User: How does a nanobody cover a helical surface where greasy side chains lie beside charged ones? My target is a DUF721 domain-containing protein from Rikenellaceae.

Target: MRRKEPIRIGEALDELFKSTPTIARKIAEAKIPDRWPLLVGSVIASYTTRMEVKNGRLFVYISSSVARNEVFMRRAVLKEEINRLSGLEVISTIIVK

Starting nanobody: ELQLVESGGGLVQAGGSLTVSCAASGFTFSLSDMGWSRQAPGKERELVAMITARGSTVYADTVEGRFTISRDNAKNTLYLQMNSLKPEDTAMYYCVALVDYWRGGSLQLYVYWGQGTQVTVSG

Modelled complex:
Amino acid sequence: MRRKEPIRIGEALDELFKSTPTIARKIAEAKIPDRWPLLVGSVIASYTTRMEVKNGRLFVYISSSVARNEVFMRRAVLKEEINRLSGLEVISTIIVK
Amino acid sequence: ELQLVESGGGLVQAGGSLTVSCAASGFTFSLSDMGWSRQAPGKERELVAMITARGSTVYADTVEGRFTISRDNAKNTLYLQMNSLKPEDTAMYYCVALVDYWRGGSLQLYVYWGQGTQVTVSG
């Protein structure tokens, strides 16, 4: 008997967005601020003063130098998590300011 | 138990207007992104509109300017107001929810669909 596997997030999102890739990207970008506190925790999120996506680059502005360095060191992991949850490569890099 | 129940579909004349609704339960509606997808006979399902938890909206090119998505977080209800309806808008309209929740030590995204409400545009 074949074992059921959970539906992967990417596959579910692909089905939803297959005919509307521009909507997929816009929703993925809009969800980043909602997900940020869940990804970095409430302390780092409280020091994040501004977020924007421009040309596939996520700019995060962080008022604490300690929090800023923490996010900088985790940039690659955070990028991979954001893209995984989005089901597409919504960002190619994180720029910490 | 998560539920999405669409209502308000029906028969309407071309050029007319109709609002469909989706009543949601079993998840935190105000924290979820919501949307409408449609499927016409013999065609693939297409996403029509999305509204984020924060209220930002996105529309498919085929409906932009004619359709308005909105949400009422107090009533856990999603709406799609459809104006200037065309026969090409005839389809089953499905409510869609994107729900993030913590499972197994990581954040996971799940996509949920309603059963649909039929919209038929004649003339």

Expert: It has to bury hydrocarbon while leaving charges with water or a partner. Every structure and outcome here reflects a computed view of the interface rather than an experiment. Numbering is sequential along each chain, not an antibody scheme, and residues are the binder's unless marked as the target's.

User: What effect does S56T have on binding?

Expert: A neutral one, by prediction. Neither side chain at this CDR2 position makes steady contact with the target. The starting design remains the reference, meaning the best so far.

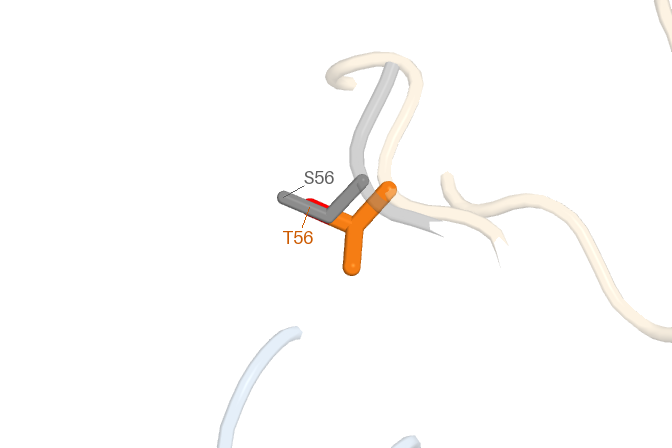
S56T, old side chain gray and new orange, with no target residue (blue in other close-ups) near enough to draw. In every panel, a dashed line is a polar contact in that particular model; some don't hold up in repeat predictions, and the text doesn't count them.

User: Would R54L/L109G hold the target more firmly?

Expert: No, about as firmly in the model. In CDR2, L54 still touches target D34 but loses arginine's salt bridge. In CDR3, G109 gives up packing against target I9 and L13. The pose shifts, and L107 loses its backbone hydrogen bond to target R84. The contacts don't explain why these losses are tolerated.

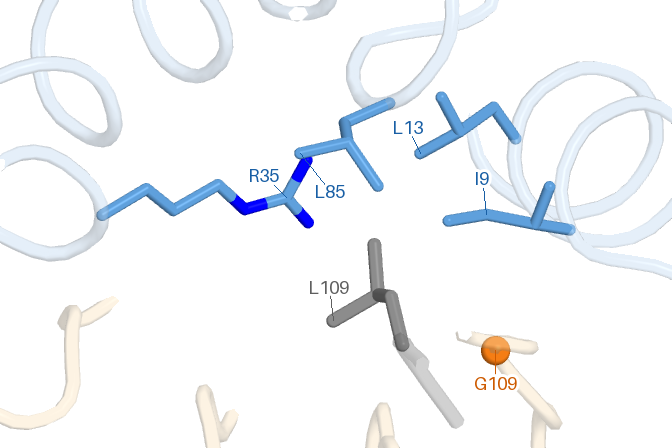
L109G with target I9, L13, R35 and L85.

User: Does L98Y bind more tightly than the reference?

Expert: No, it is predicted to bind less tightly. L98 in CDR3 rests against target L16, whereas the tyrosine variant cannot be placed reliably. The ring may be too bulky or polar here.

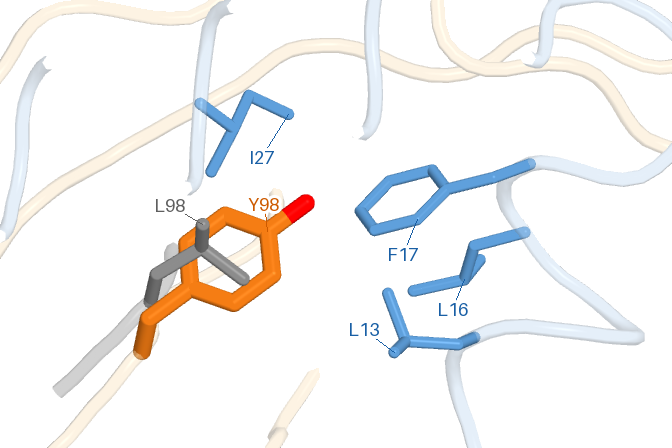
L98Y with target L13, L16, F17 and I27.

User: How does R54S/L98I change affinity?

Expert: Predicted affinity is about unchanged. I98 keeps the contact with target L16, and S54 replaces the salt bridge to target D34 with a hydrogen bond. Target K31 gains packing from T52 but loses its salt bridge with D100.

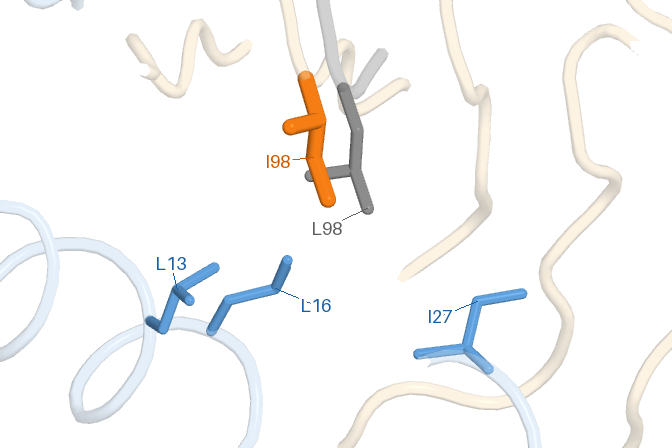
L98I with target L13, L16 and I27.

User: Does Y59F outperform the reference?

Expert: No, they are expected to bind alike. Either CDR2 ring only grazes target I23, so the hydroxyl seems dispensable. Elsewhere, V111 and Y112 gain contacts with target I7 and P6, while R45 nears the like charge of target K4.

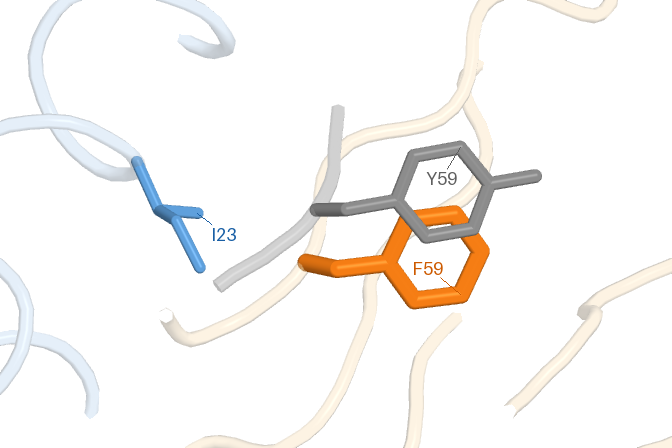
Y59F with target I23.

User: How would you characterise S56T/L109V?

Expert: Favourable: predicted binding improves, and this becomes the reference. T56 now meets target A30, V109 trades target I9 and L13 for L85, and M50 reaches target F17. Since S56T alone is neutral, the valine may suit this hydrophobic patch better, though the gain could require both mutations.

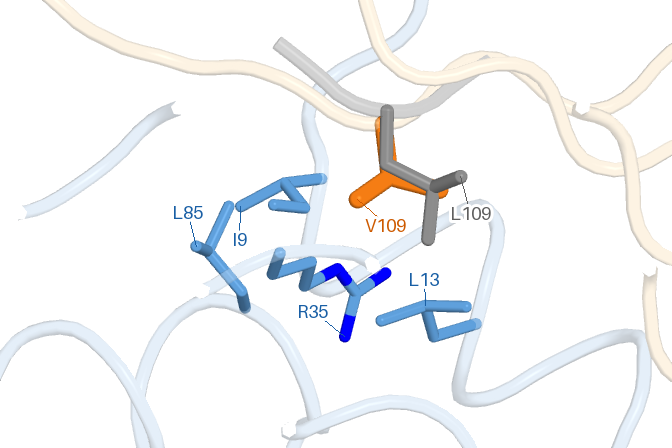
L109V with target I9, L13, R35 and L85.

User: Would Y110W/V111W give a firmer hold?

Expert: No, a looser one is predicted. In CDR3, W110 lies against target P6, I7 and R8, where tyrosine makes only glancing contact. W111 keeps valine's contact with target A12, adding target L16 and F17 and a backbone hydrogen bond to target I7. But the pose shifts, separating E44, M50 and V96 from target K18, F17 and L16, respectively. The added bulk may displace more useful contacts.

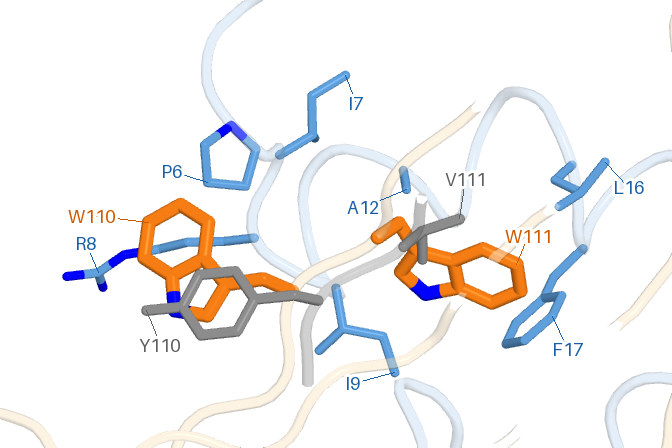
Y110W/V111W with target P6, I7, R8, A12, L16 and F17.

User: Does Y110S bind more tightly?

Expert: Yes, according to the prediction, and it joins the reference. Y110 brushes target R3, P6 and I7, while serine has no steady partner. However, W102 now meets target L38 and S106 hydrogen-bonds to target R84, so removing the ring may let CDR3 settle better.

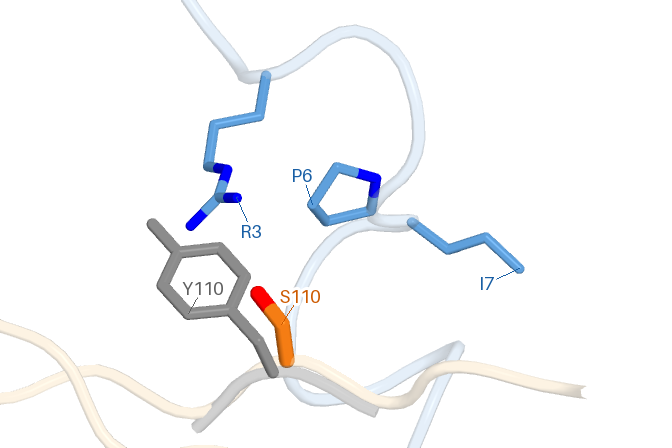
Y110S with target R3, P6 and I7.

User: What does L98H do to affinity?

Expert: It lowers predicted affinity. Leucine nestles against target L16 and F17, but histidine only skims target L13 and K31. The pose shifts, breaking the salt bridge between E44 and target K18 and pulling M50 off target F17 and I23. New hydrogen bonds elsewhere apparently cannot make up for a polar ring in a greasy patch.

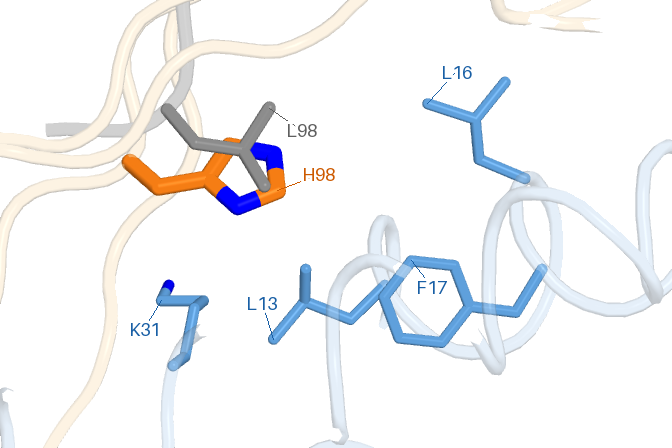
L98H with target L13, L16, F17 and K31.

User: Does L98D/Y101N outperform the reference?

Expert: No, its modelled binding is far worse, and no dependable pose emerges. Y101 has no steady target contact to lose, whereas D98 puts a charge where leucine meets target L16 and F17. Burying that charge is a plausible cause, but neither mutation is tested alone.

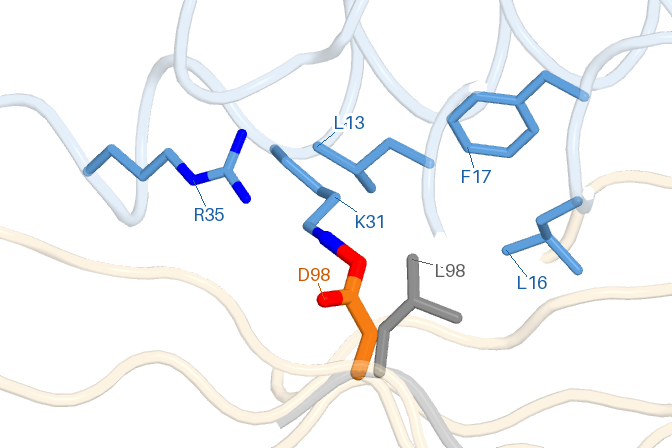
L98D with target L13, L16, F17, K31 and R35.

User: What is the effect of Y112R?

Expert: Neutral: computed binding is essentially unaltered. Neither residue at this CDR3 position steadily engages the target, which probably explains the tolerance.

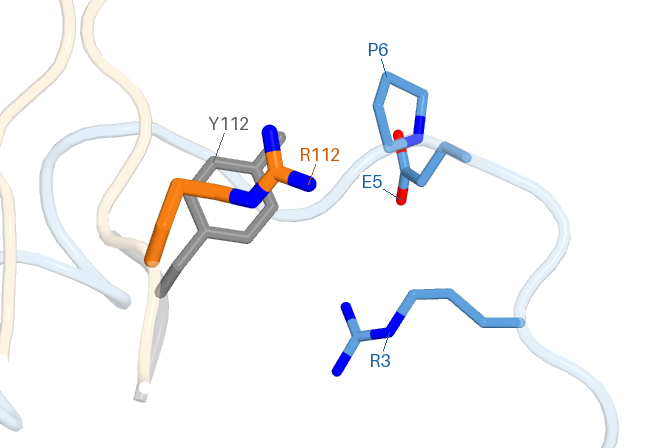
Y112R with target R3, E5 and P6.

User: Would D33A hold on more firmly?

Expert: Yes, more firmly in the model, and it is carried forward. D33 in CDR1 forms a salt bridge with target K31 but sits near the negative charge of target D34. Alanine still packs against that lysine, and relief from repulsion may outweigh the lost bridge. T52 and D100 gain packing with target A30 and R35, while M50 and S106 let go of target I23 and R84.

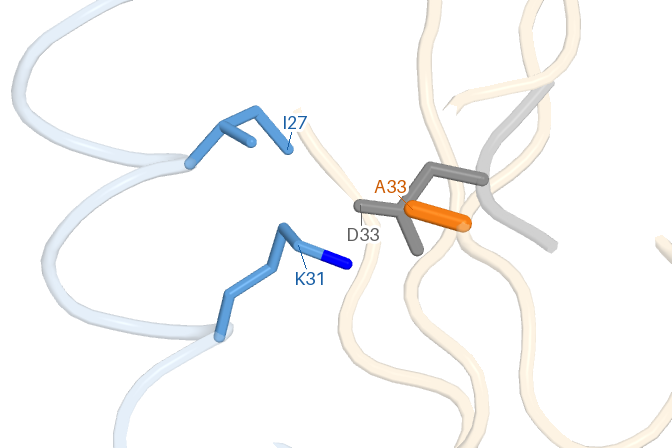
D33A with target I27 and K31.

User: Is Y59K a tighter binder?

Expert: No, it is predicted to be about as tight. Lysine, like tyrosine, scarcely reaches target I23, suggesting a peripheral position.

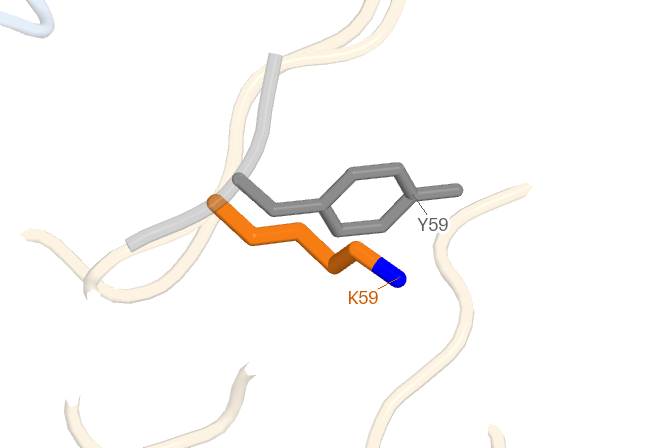
Y59K, with no target residue near enough to draw.

User: How does T52D/L107V affect affinity?

Expert: Expected affinity falls sharply, and the binder has no reliable placement. In the reference, T52 in CDR2 touches target A30, and L107 in CDR3 sits among target L38, L39 and L85, with a backbone hydrogen bond to target R84. The new charge, the shorter side chain or both could be responsible.

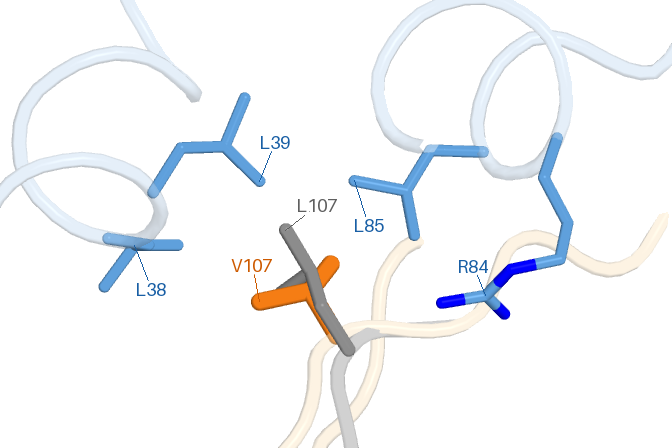
L107V with target L38, L39, R84 and L85.

User: Does L107F outperform the reference?

Expert: No, it underperforms in the prediction. Phenylalanine keeps the backbone bond and the packing with target L38 and L85 but loses target L39, although L47 gains target T20. A flat ring may fit this leucine cluster less well than a branched chain.

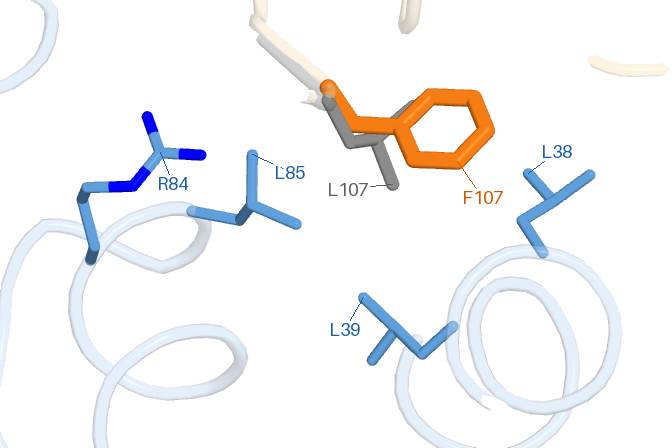
L107F with target L38, L39, R84 and L85.

User: How would you characterise V58T?

Expert: Neutral for predicted binding. Threonine resembles valine in shape and preserves this CDR2 position's contacts with target I23, K26 and I27. M50 and L98 pick up target I23 and F17 without evident benefit.

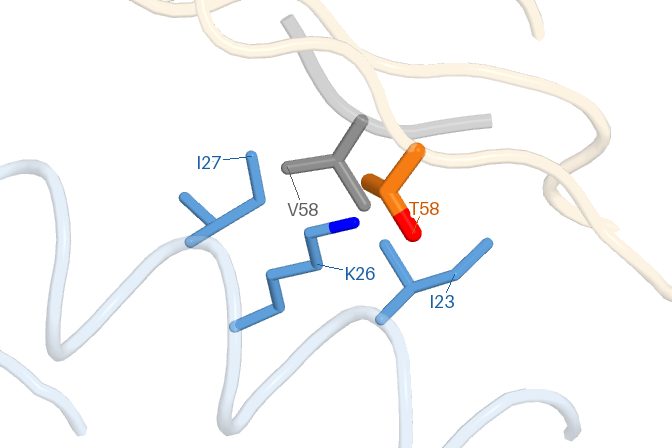
V58T with target I23, K26 and I27.

User: Would A33Y grip more firmly?

Expert: Yes, a firmer grip is predicted, and it becomes the reference. Alanine touches only target K31, whereas tyrosine spans target I27, A30, K31 and D34, hydrogen-bonding to that aspartate and to the backbone of target A30. L107 gains target R35, while T52 and R54 lose some packing. An uncharged ring with a hydroxyl seems to suit this mixed surface.

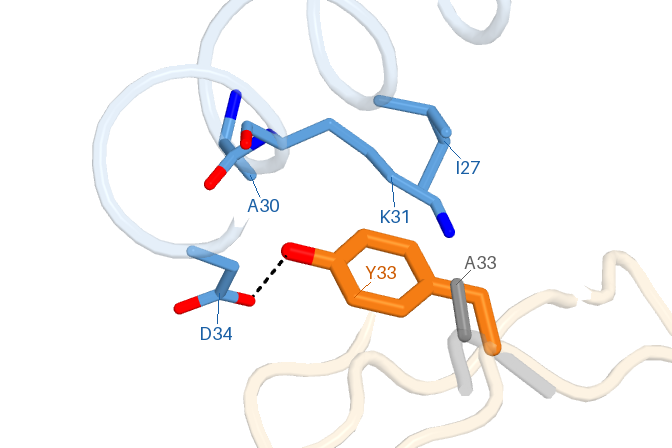
A33Y with target I27, A30, K31 and D34.

User: Which design ranks best overall?

Expert: The one carrying D33Y/S56T/L109V/Y110S. Its predicted binding is far better than the start's, and its interface is confidently modelled.

Sequence: ELQLVESGGGLVQAGGSLTVSCAASGFTFSLSYMGWSRQAPGKERELVAMITARGTTVYADTVEGRFTISRDNAKNTLYLQMNSLKPEDTAMYYCVALVDYWRGGSLQVSVYWGQGTQVTVSG

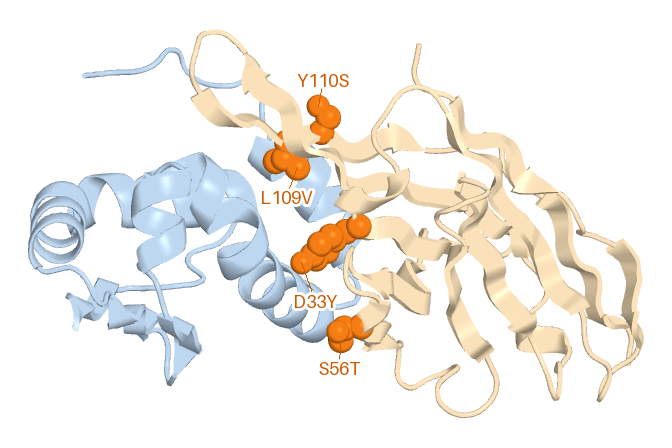
The final complex, target pale blue and binder pale orange, with side chains that differ from the start as orange spheres.

User: What does this target want from a binder?

Expert: The predictions favour hydrophobic side chains of the right size: leucine or isoleucine at 98, leucine at 107 against target L38 and L85, and valine at 109 together with T56. L47, M50, V96, V111 and W113 cover the greasy surface around target L16 and F17.

Among the charged residues, they favour tyrosine at 33, which both packs and hydrogen-bonds. Salt bridges join E44 to target K18, D100 to target K31 and R35, and R54 to target D34, though R54 appears replaceable. Serine is preferred to tyrosine at 110, while 59 and 112 tolerate the changes tried.

They disfavour an acid at 33, rings at 98 or 107, paired tryptophans at 110 and 111, and especially the combinations L98D/Y101N and T52D/L107V.